User: My target is a dirigent protein from Oleeae, possibly just one domain of it: MHIFIQDEVGDANPTVWEVARSNITSTSPTSFGQVRVLDNLLTVGPDRNSQRVGRAQGLIAFADLQESTLTMNLNFVFTSGQYNGSTLCMLGRNPLGNQYRELAIVGGTGVF
My starting binder is a nanobody: QVQLQESGGGLVQAGGSLRLSCTASGRTSSIYVMGWFRQAPGKDREFVAAIKWSSGRTDNAGSVKGRFTISRDNAKNTVYLQMNSLKPEDTAVYYCAARFFFGSRRESDYQYWGQGTQVTVSS

Structure prediction before any mutation:
Amino acid sequence: MHIFIQDEVGDANPTVWEVARSNITSTSPTSFGQVRVLDNLLTVGPDRNSQRVGRAQGLIAFADLQESTLTMNLNFVFTSGQYNGSTLCMLGRNPLGNQYRELAIVGGTGVF
Amino acid sequence: QVQLQESGGGLVQAGGSLRLSCTASGRTSSIYVMGWFRQAPGKDREFVAAIKWSSGRTDNAGSVKGRFTISRDNAKNTVYLQMNSLKPEDTAVYYCAARFFFGSRRESDYQYWGQGTQVTVSS
């Protein structure tokens, strides 16, 4: 299964919102302590106009003092297509400096 | 970990053109979106344009749509802002910024910033 989380380049109606930051976040080279919540479109292909299948929802935070790295807790909520009504739960570390990153799927509901 | 350096600012007459450049150095493999913001005297910093690094997909603020074009050269780690049909209200300090993950037009979603380059449009 391959799914794509679509991001907004500069959308006036953002789906990613900062909800907290530390006193050091603005001077931290790794943005340490910044927390965001997000609700982003899931599609079957890399093209934003490909079939919509659901939403990626949850929170991300910069949680490494040395490297730009996110801790991520996302639910993939399927609202159409072959997985409609199911979810996947992702919890992991996303080191943004790496070209490829692997994050765990720690659970699911429905057909998963 | 990423440093951004703007260039190409200056004084230009209304109706003229100017091209800004921004070169990224350091750990540039993590750049997801590059963008331009501007701040006029006494005003909040505002979004101008952004480009997704991998796909080249762009977005422009309504006030500059059709006049400004953002582009990139991934081999040089450089983003450009071509500014045409300049107006006095385009006078501002222009900042290059980099976003490392999902986000929005808001400046708080950009992790790295240049020092800014002055653009002055005379009437």
How does it sit?

Expert: Mostly through CDR3, with residues numbered sequentially along each chain. In the binder's CDR3, Phe101 lies against the target's Ile60, Leu70, Met72 and Leu96, and Phe102 against Ile5 and Asp7. Binder Arg99 and Asp109 form salt bridges with target Asp7 and Arg36. CDR2 touches Val9 through Lys52 and Asp59, while CDR1 adds a salt bridge from Arg27 to Glu67. The structures are models, and the effects on binding are predictions scored from those modelled interfaces, not measurements.

User: After Y32F, is the binder predicted to bind the target more or less avidly?

Expert: Tyr32, in CDR1, rests against target Asp7. Apparently neither; predicted binding looks unchanged. Phe32 keeps that contact. The two side chains differ only by a hydroxyl, which has no modelled hydrogen bond to lose here, so a flat result is reasonable. The parent sequence keeps Tyr32.

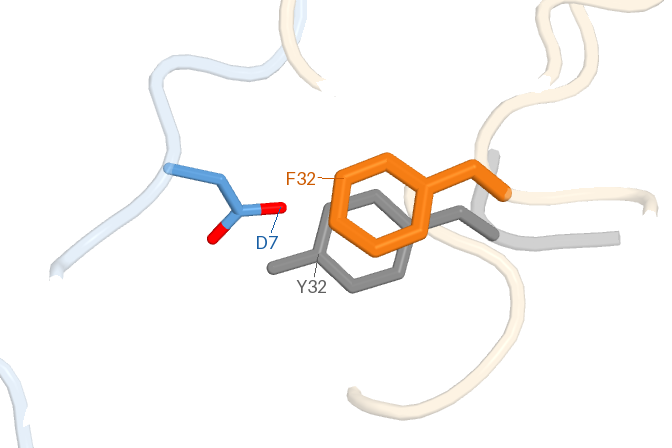
Y32F beside target Asp7, with the old side chain in gray, the new one in orange and the target's residues in blue. Throughout, dashed lines are the polar contacts of just the one model drawn; only those that persist from model to model count as bonds in the text.

User: How does Y32F + V33T + G103T look for predicted binding?

Expert: Besides Tyr32, this variant changes Val33, which has no steady target contact, and CDR3's Gly103, whose backbone hydrogen-bonds to Asp7. Poor; binding is predicted to deteriorate. The model gives no reliable placement for the new side chains, so contacts can't explain the drop. Y32F alone is neutral, which points towards V33T, G103T or the combination. None of the three is kept.

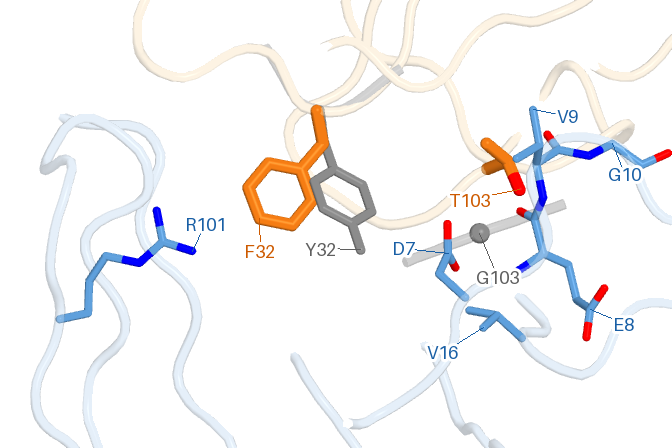
Y32F and G103T laid onto the earlier design's pose, near target Asp7, Glu8, Val9 and Gly10.

User: In a hypothetical where the parent sequence acquires F102W, which direction would predicted binding move?

Expert: Phe102 touches Ile5 and Asp7, and its backbone hydrogen-bonds to Arg36. Upward, most likely, by the prediction. Trp102 keeps all of that and also reaches Leu38, Met72 and Leu74. The likely reason is that a larger aromatic side chain covers more of this greasy surface, even though some neighbouring contacts, including the Arg99 salt bridge, drop out of the model. F102W joins the parent sequence.

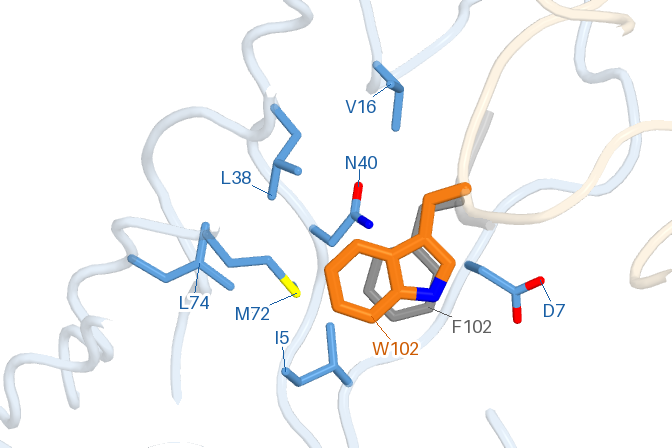
F102W among target Ile5, Asp7, Leu38, Met72 and Leu74.

User: After I51L, is the binder predicted to bind more or less avidly?

Expert: Ile51, in CDR2, only grazes target Val9. Neither, apparently; binding is predicted to stay level. Leu51 grazes Val9 in the same way. Two similar-sized hydrophobic side chains at the edge of the interface probably have little to distinguish them. Ile51 stays.

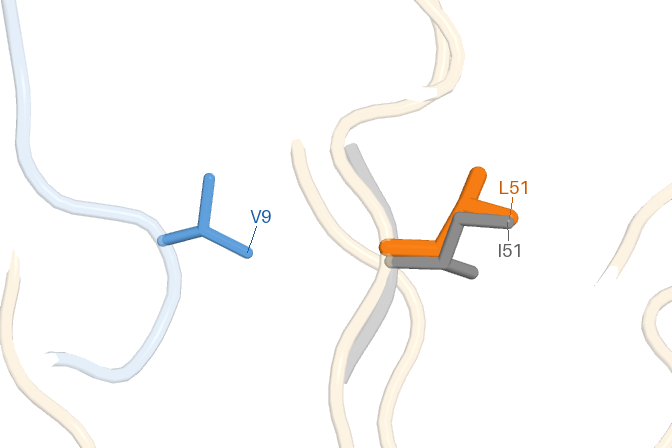
I51L near target Val9.

User: How does W102Q look for predicted binding?

Expert: Trp102 now lies against Ile5, Asp7, Leu38, Met72 and Leu74. Very poor; a large loss of binding is predicted. Gln102 has no dependable modelled position, so its contacts are unknown. Still, a smaller, polar side chain is probably a bad substitute for an aromatic one among so many hydrophobic neighbours. Trp102 stays.

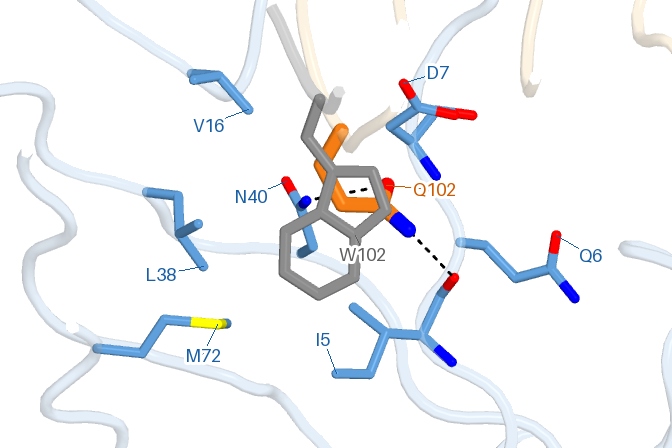
W102Q near target Ile5, Asp7, Leu38 and Met72.

User: Suppose the parent sequence acquires D109M. Which way would predicted binding move?

Expert: Asp109, in CDR3, has a salt bridge and a backbone hydrogen bond with Arg36, but its negative charge also sits close to target Glu18. Upward, according to the prediction. Met109 gives up the salt bridge, keeps the backbone bond, and lies against Val16, Trp17, Glu18 and Arg36. Broader hydrophobic contact, without the like charge near Glu18, plausibly outweighs the lost salt bridge. D109M is carried forward.

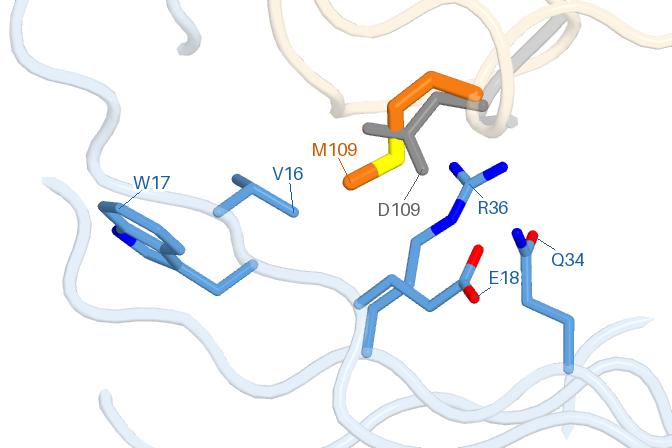
D109M beside target Val16, Trp17, Glu18 and Arg36.

User: After R57E + G103Y + R105S, is it predicted to bind more or less avidly?

Expert: Arg57, in CDR2, has a salt bridge with Asp7, though it also lies near the like-charged Arg48. Gly103 only grazes the target, and Arg105 contacts Gly10, Asp11 and Ala12. Far less avidly, the prediction says. No trustworthy pose emerges for the replacements. Putting a negative charge near Asp7 may contribute, but the three changes can't be separated. All are dropped.

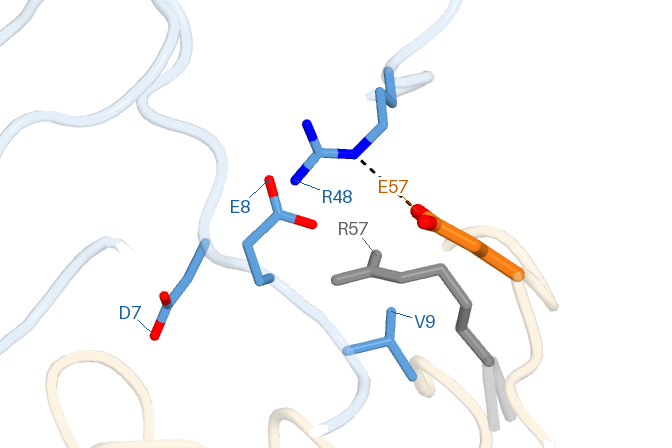
R57E near target Asp7, Glu8, Val9 and Arg48.

User: How does M109E look for predicted binding?

Expert: Met109 is the residue covering Val16, Trp17, Glu18 and Arg36. Poor; predicted binding deteriorates. Glu109 still touches Arg36 and hydrogen-bonds to the backbone of Glu18, but its contacts with Val16 and Trp17 are gone. A charged side chain probably fits this partly hydrophobic patch less well. Met109 stays.

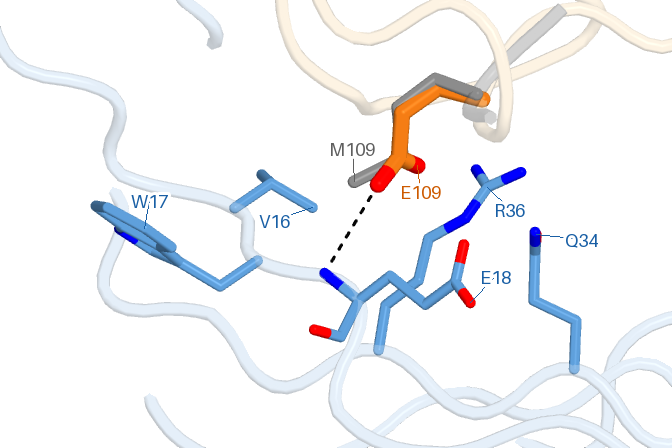
M109E near target Val16, Trp17, Glu18 and Arg36.

User: And if the parent sequence acquires F100I + S108E + Q111D, where would predicted binding go?

Expert: All three are in CDR3. Phe100 touches Ser68, Ser108 hydrogen-bonds to Glu18, and Gln111 makes only glancing contacts. Upward, most likely, by the prediction. Ile100 shifts to Leu96, while Asp111 gains a salt bridge with Arg36 and a hydrogen bond to Ser31. Glu108 lies against Glu18, an awkward pairing of like charges. Asp111's new charge pairing is an attractive explanation, but nothing isolates it. All three replacements enter the parent sequence.

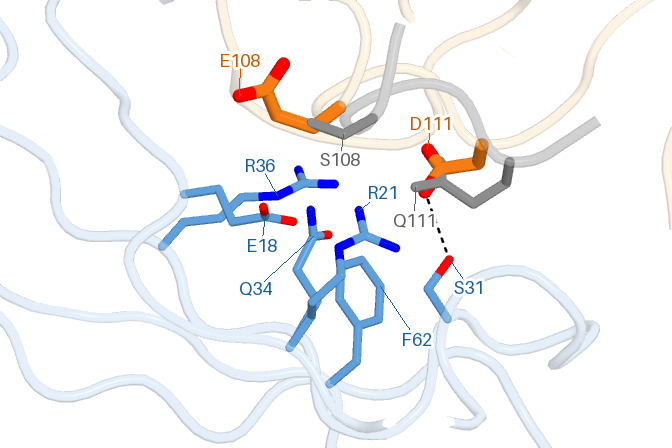
S108E and Q111D near target Glu18, Ser31, Gln34 and Arg36.

User: After R57T + T58I + F101Y, is predicted binding more or less avid?

Expert: Arg57 hydrogen-bonds to the backbone of Asp7, Thr58 grazes Val9, and Phe101 covers Ile60, Leu70, Met72 and Leu96. Much less avid, by prediction. Tyr101 keeps Phe101's contacts and even adds a hydrogen bond to Asn94. Thr57 touches Val9 but loses the bond to Asp7, and several neighbouring contacts in and around CDR2 vanish. That loss may matter, though the trio doesn't reveal which change is responsible. The parent sequence is unchanged.

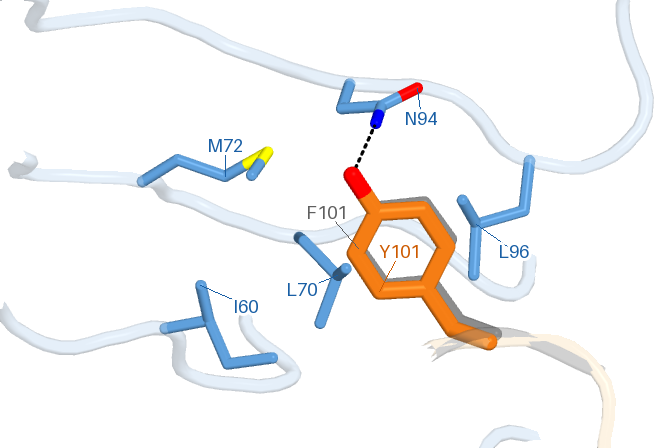
F101Y among target Ile60, Leu70, Met72, Asn94 and Leu96.

User: How does M109D look for predicted binding, now that the surroundings have changed?

Expert: Met109 still covers Val16, Trp17, Glu18 and Arg36. Very poor; binding is predicted to fall sharply. Asp109 regains a salt bridge with Arg36 but loses contact with Val16 and Trp17, and its negative charge again sits near Glu18. As with M109E, a charged side chain seems a weak replacement for methionine's hydrophobic contact. Met109 stays.

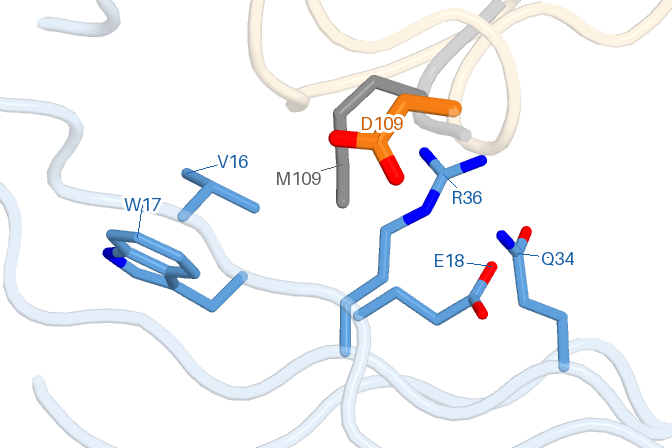
M109D near target Val16, Trp17, Glu18 and Arg36.

User: Suppose the parent sequence acquires F101L + W102F + E108G. Which direction would predicted binding take?

Expert: Phe101 and Trp102 cover neighbouring hydrophobic areas, while Glu108 lies against Glu18. Steeply downward, by the prediction. Leu101 still finds hydrophobic partners, but Phe102 no longer reaches Met72 or Leu74, and Gly108 keeps only its backbone bond to Gln34. The smaller aromatic at 102 is a plausible contributor, given the F102W result, but the blame can't be assigned. None is adopted.

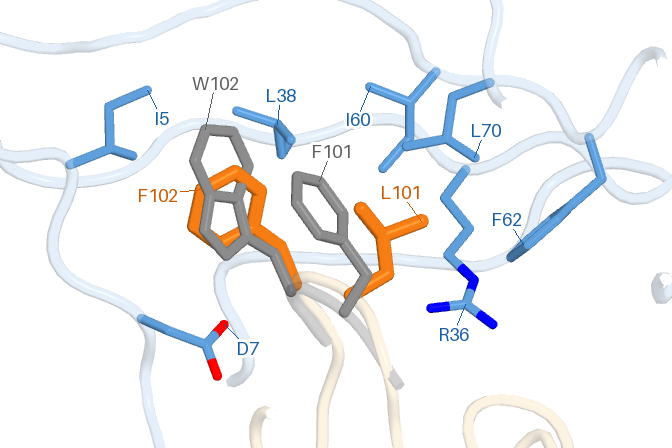
W102F and F101L near target Ile5, Asp7, Leu38, Ile60, Phe62 and Leu70.

User: After F101Y + G103Q + Y110I, is it predicted to bind more or less avidly?

Expert: Phe101 has its hydrophobic contacts, Gly103's backbone hydrogen-bonds to Asp7, and Tyr110 grazes Val9. Far less avidly, it's predicted. The new side chains can't be placed with confidence, so the contacts offer no explanation and the three effects remain tangled. The parent sequence stands.

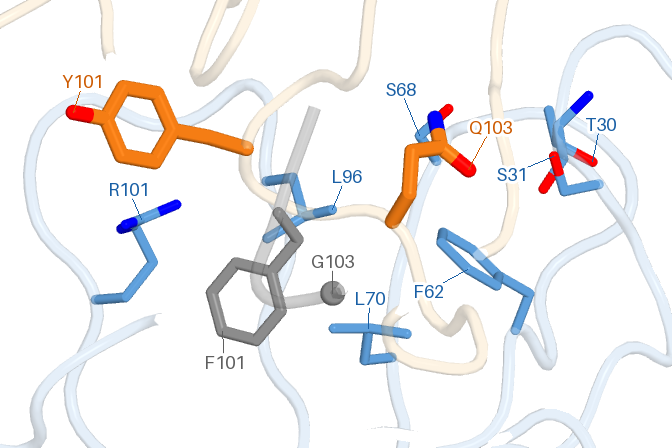
F101Y and G103Q laid onto the earlier design's pose, near target Phe62, Ser68, Leu70 and Leu96.

User: How does F101I look on its own for predicted binding?

Expert: Phe101 touches Ile60, Leu70, Met72 and Leu96. Unremarkable, with predicted binding unchanged. Ile101 loses Met72 but gains Phe62 and keeps the other three. This greasy patch probably accepts either hydrophobic side chain. Phe101 stays.

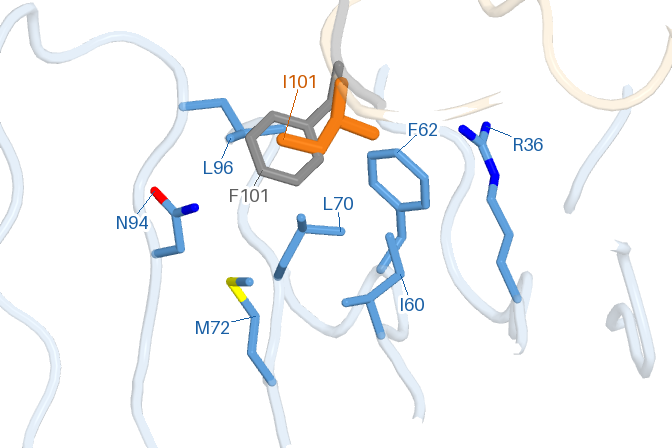
F101I among target Ile60, Phe62, Leu70, Met72 and Leu96.

User: If the parent sequence acquires G103L + S104I + R105Y, where would predicted binding move?

Expert: Gly103's backbone bonds to Asp7, Ser104 bonds to the backbone of Val16 and touches Pro14, and Arg105 bonds to the backbones of Gly10 and Asp11. Sharply downward, the prediction suggests. No dependable pose is available. Losing the polar side chains at 104 and 105 could cost hydrogen bonds, but the individual effects are unknown. All three are rejected.

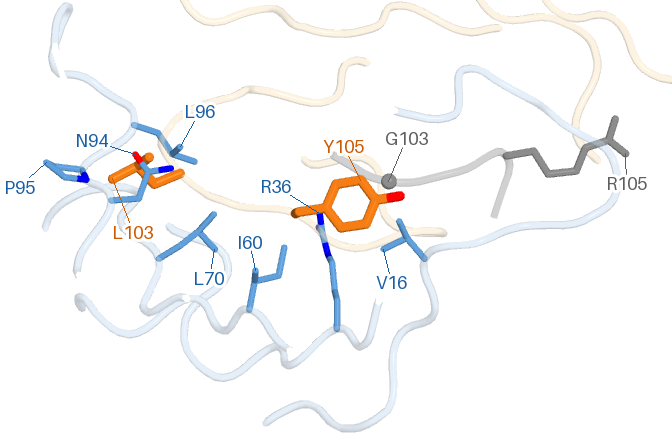
G103L and R105Y laid onto the earlier design's pose, near target Val16, Arg36, Ile60 and Leu70.

User: After R99N, is predicted binding more or less avid?

Expert: Arg99 forms a salt bridge with Asp7 and hydrogen-bonds to the backbones of Glu8 and Val9. Much less avid, by prediction. Asn99 has no steady target contact. Being shorter and uncharged, it can't replace the salt bridge, which probably explains much of the loss. Arg99 stays.

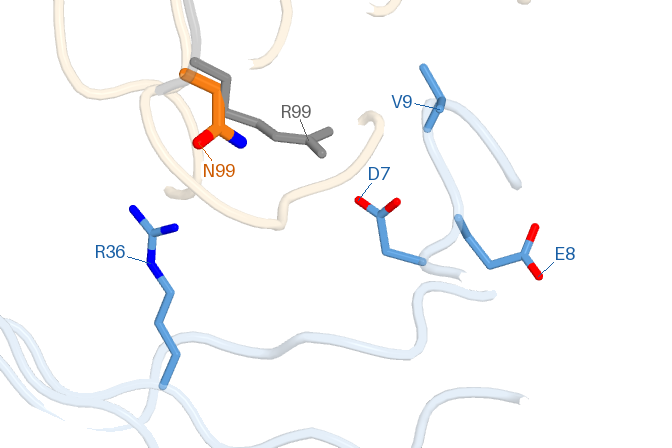
R99N near target Asp7, Glu8 and Val9.

User: Which design comes out best overall?

Expert: The best carries F100I, F102W, S108E, D109M and Q111D, and is predicted to bind far better than the start, though its modelled interface is only moderately confident: QVQLQESGGGLVQAGGSLRLSCTASGRTSSIYVMGWFRQAPGKDREFVAAIKWSSGRTDNAGSVKGRFTISRDNAKNTVYLQMNSLKPEDTAVYYCAARIFWGSRREEMYDYWGQGTQVTVSS

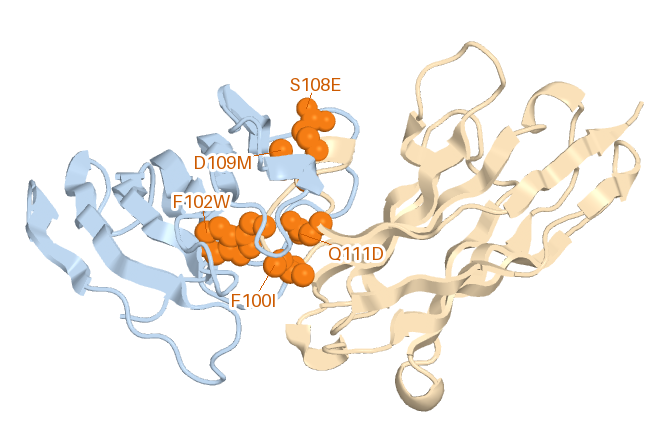
The whole final complex, with the target in pale blue, the binder in pale orange and the side chains that differ from the start as orange spheres.

User: So what does this target want from a binder?

Expert: The predictions favor a CDR3 that joins hydrophobic cover to well-placed charge. At binder position 102, they favor a large aromatic, with tryptophan ahead of phenylalanine and glutamine a poor choice, against target Ile5, Leu38, Met72 and Leu74. At 109, they favor methionine over aspartate or glutamate, beside Val16 and Trp17 and close to the negative Glu18. Position 101 suits a hydrophobic side chain, and phenylalanine and isoleucine look equivalent; tyrosine and leucine were only seen in losing combinations.

Position 99 appears to need arginine's positive charge for Asp7. Aspartate at 111 can pair with Arg36, but it arrived with Ile100 and Glu108, so its own value is unproven, as is theirs. Keeping Gly103, Arg57 and Arg105 is the cautious choice: every variant replacing them is predicted to lose, but always with other changes alongside. Positions 32 and 51 tolerate the close substitutes Phe and Leu. Above all, the predictions favor avoiding glutamine at 102 and negative charge at 109, and they caution against assuming that an extra hydrogen bond or salt bridge repays lost hydrophobic contact.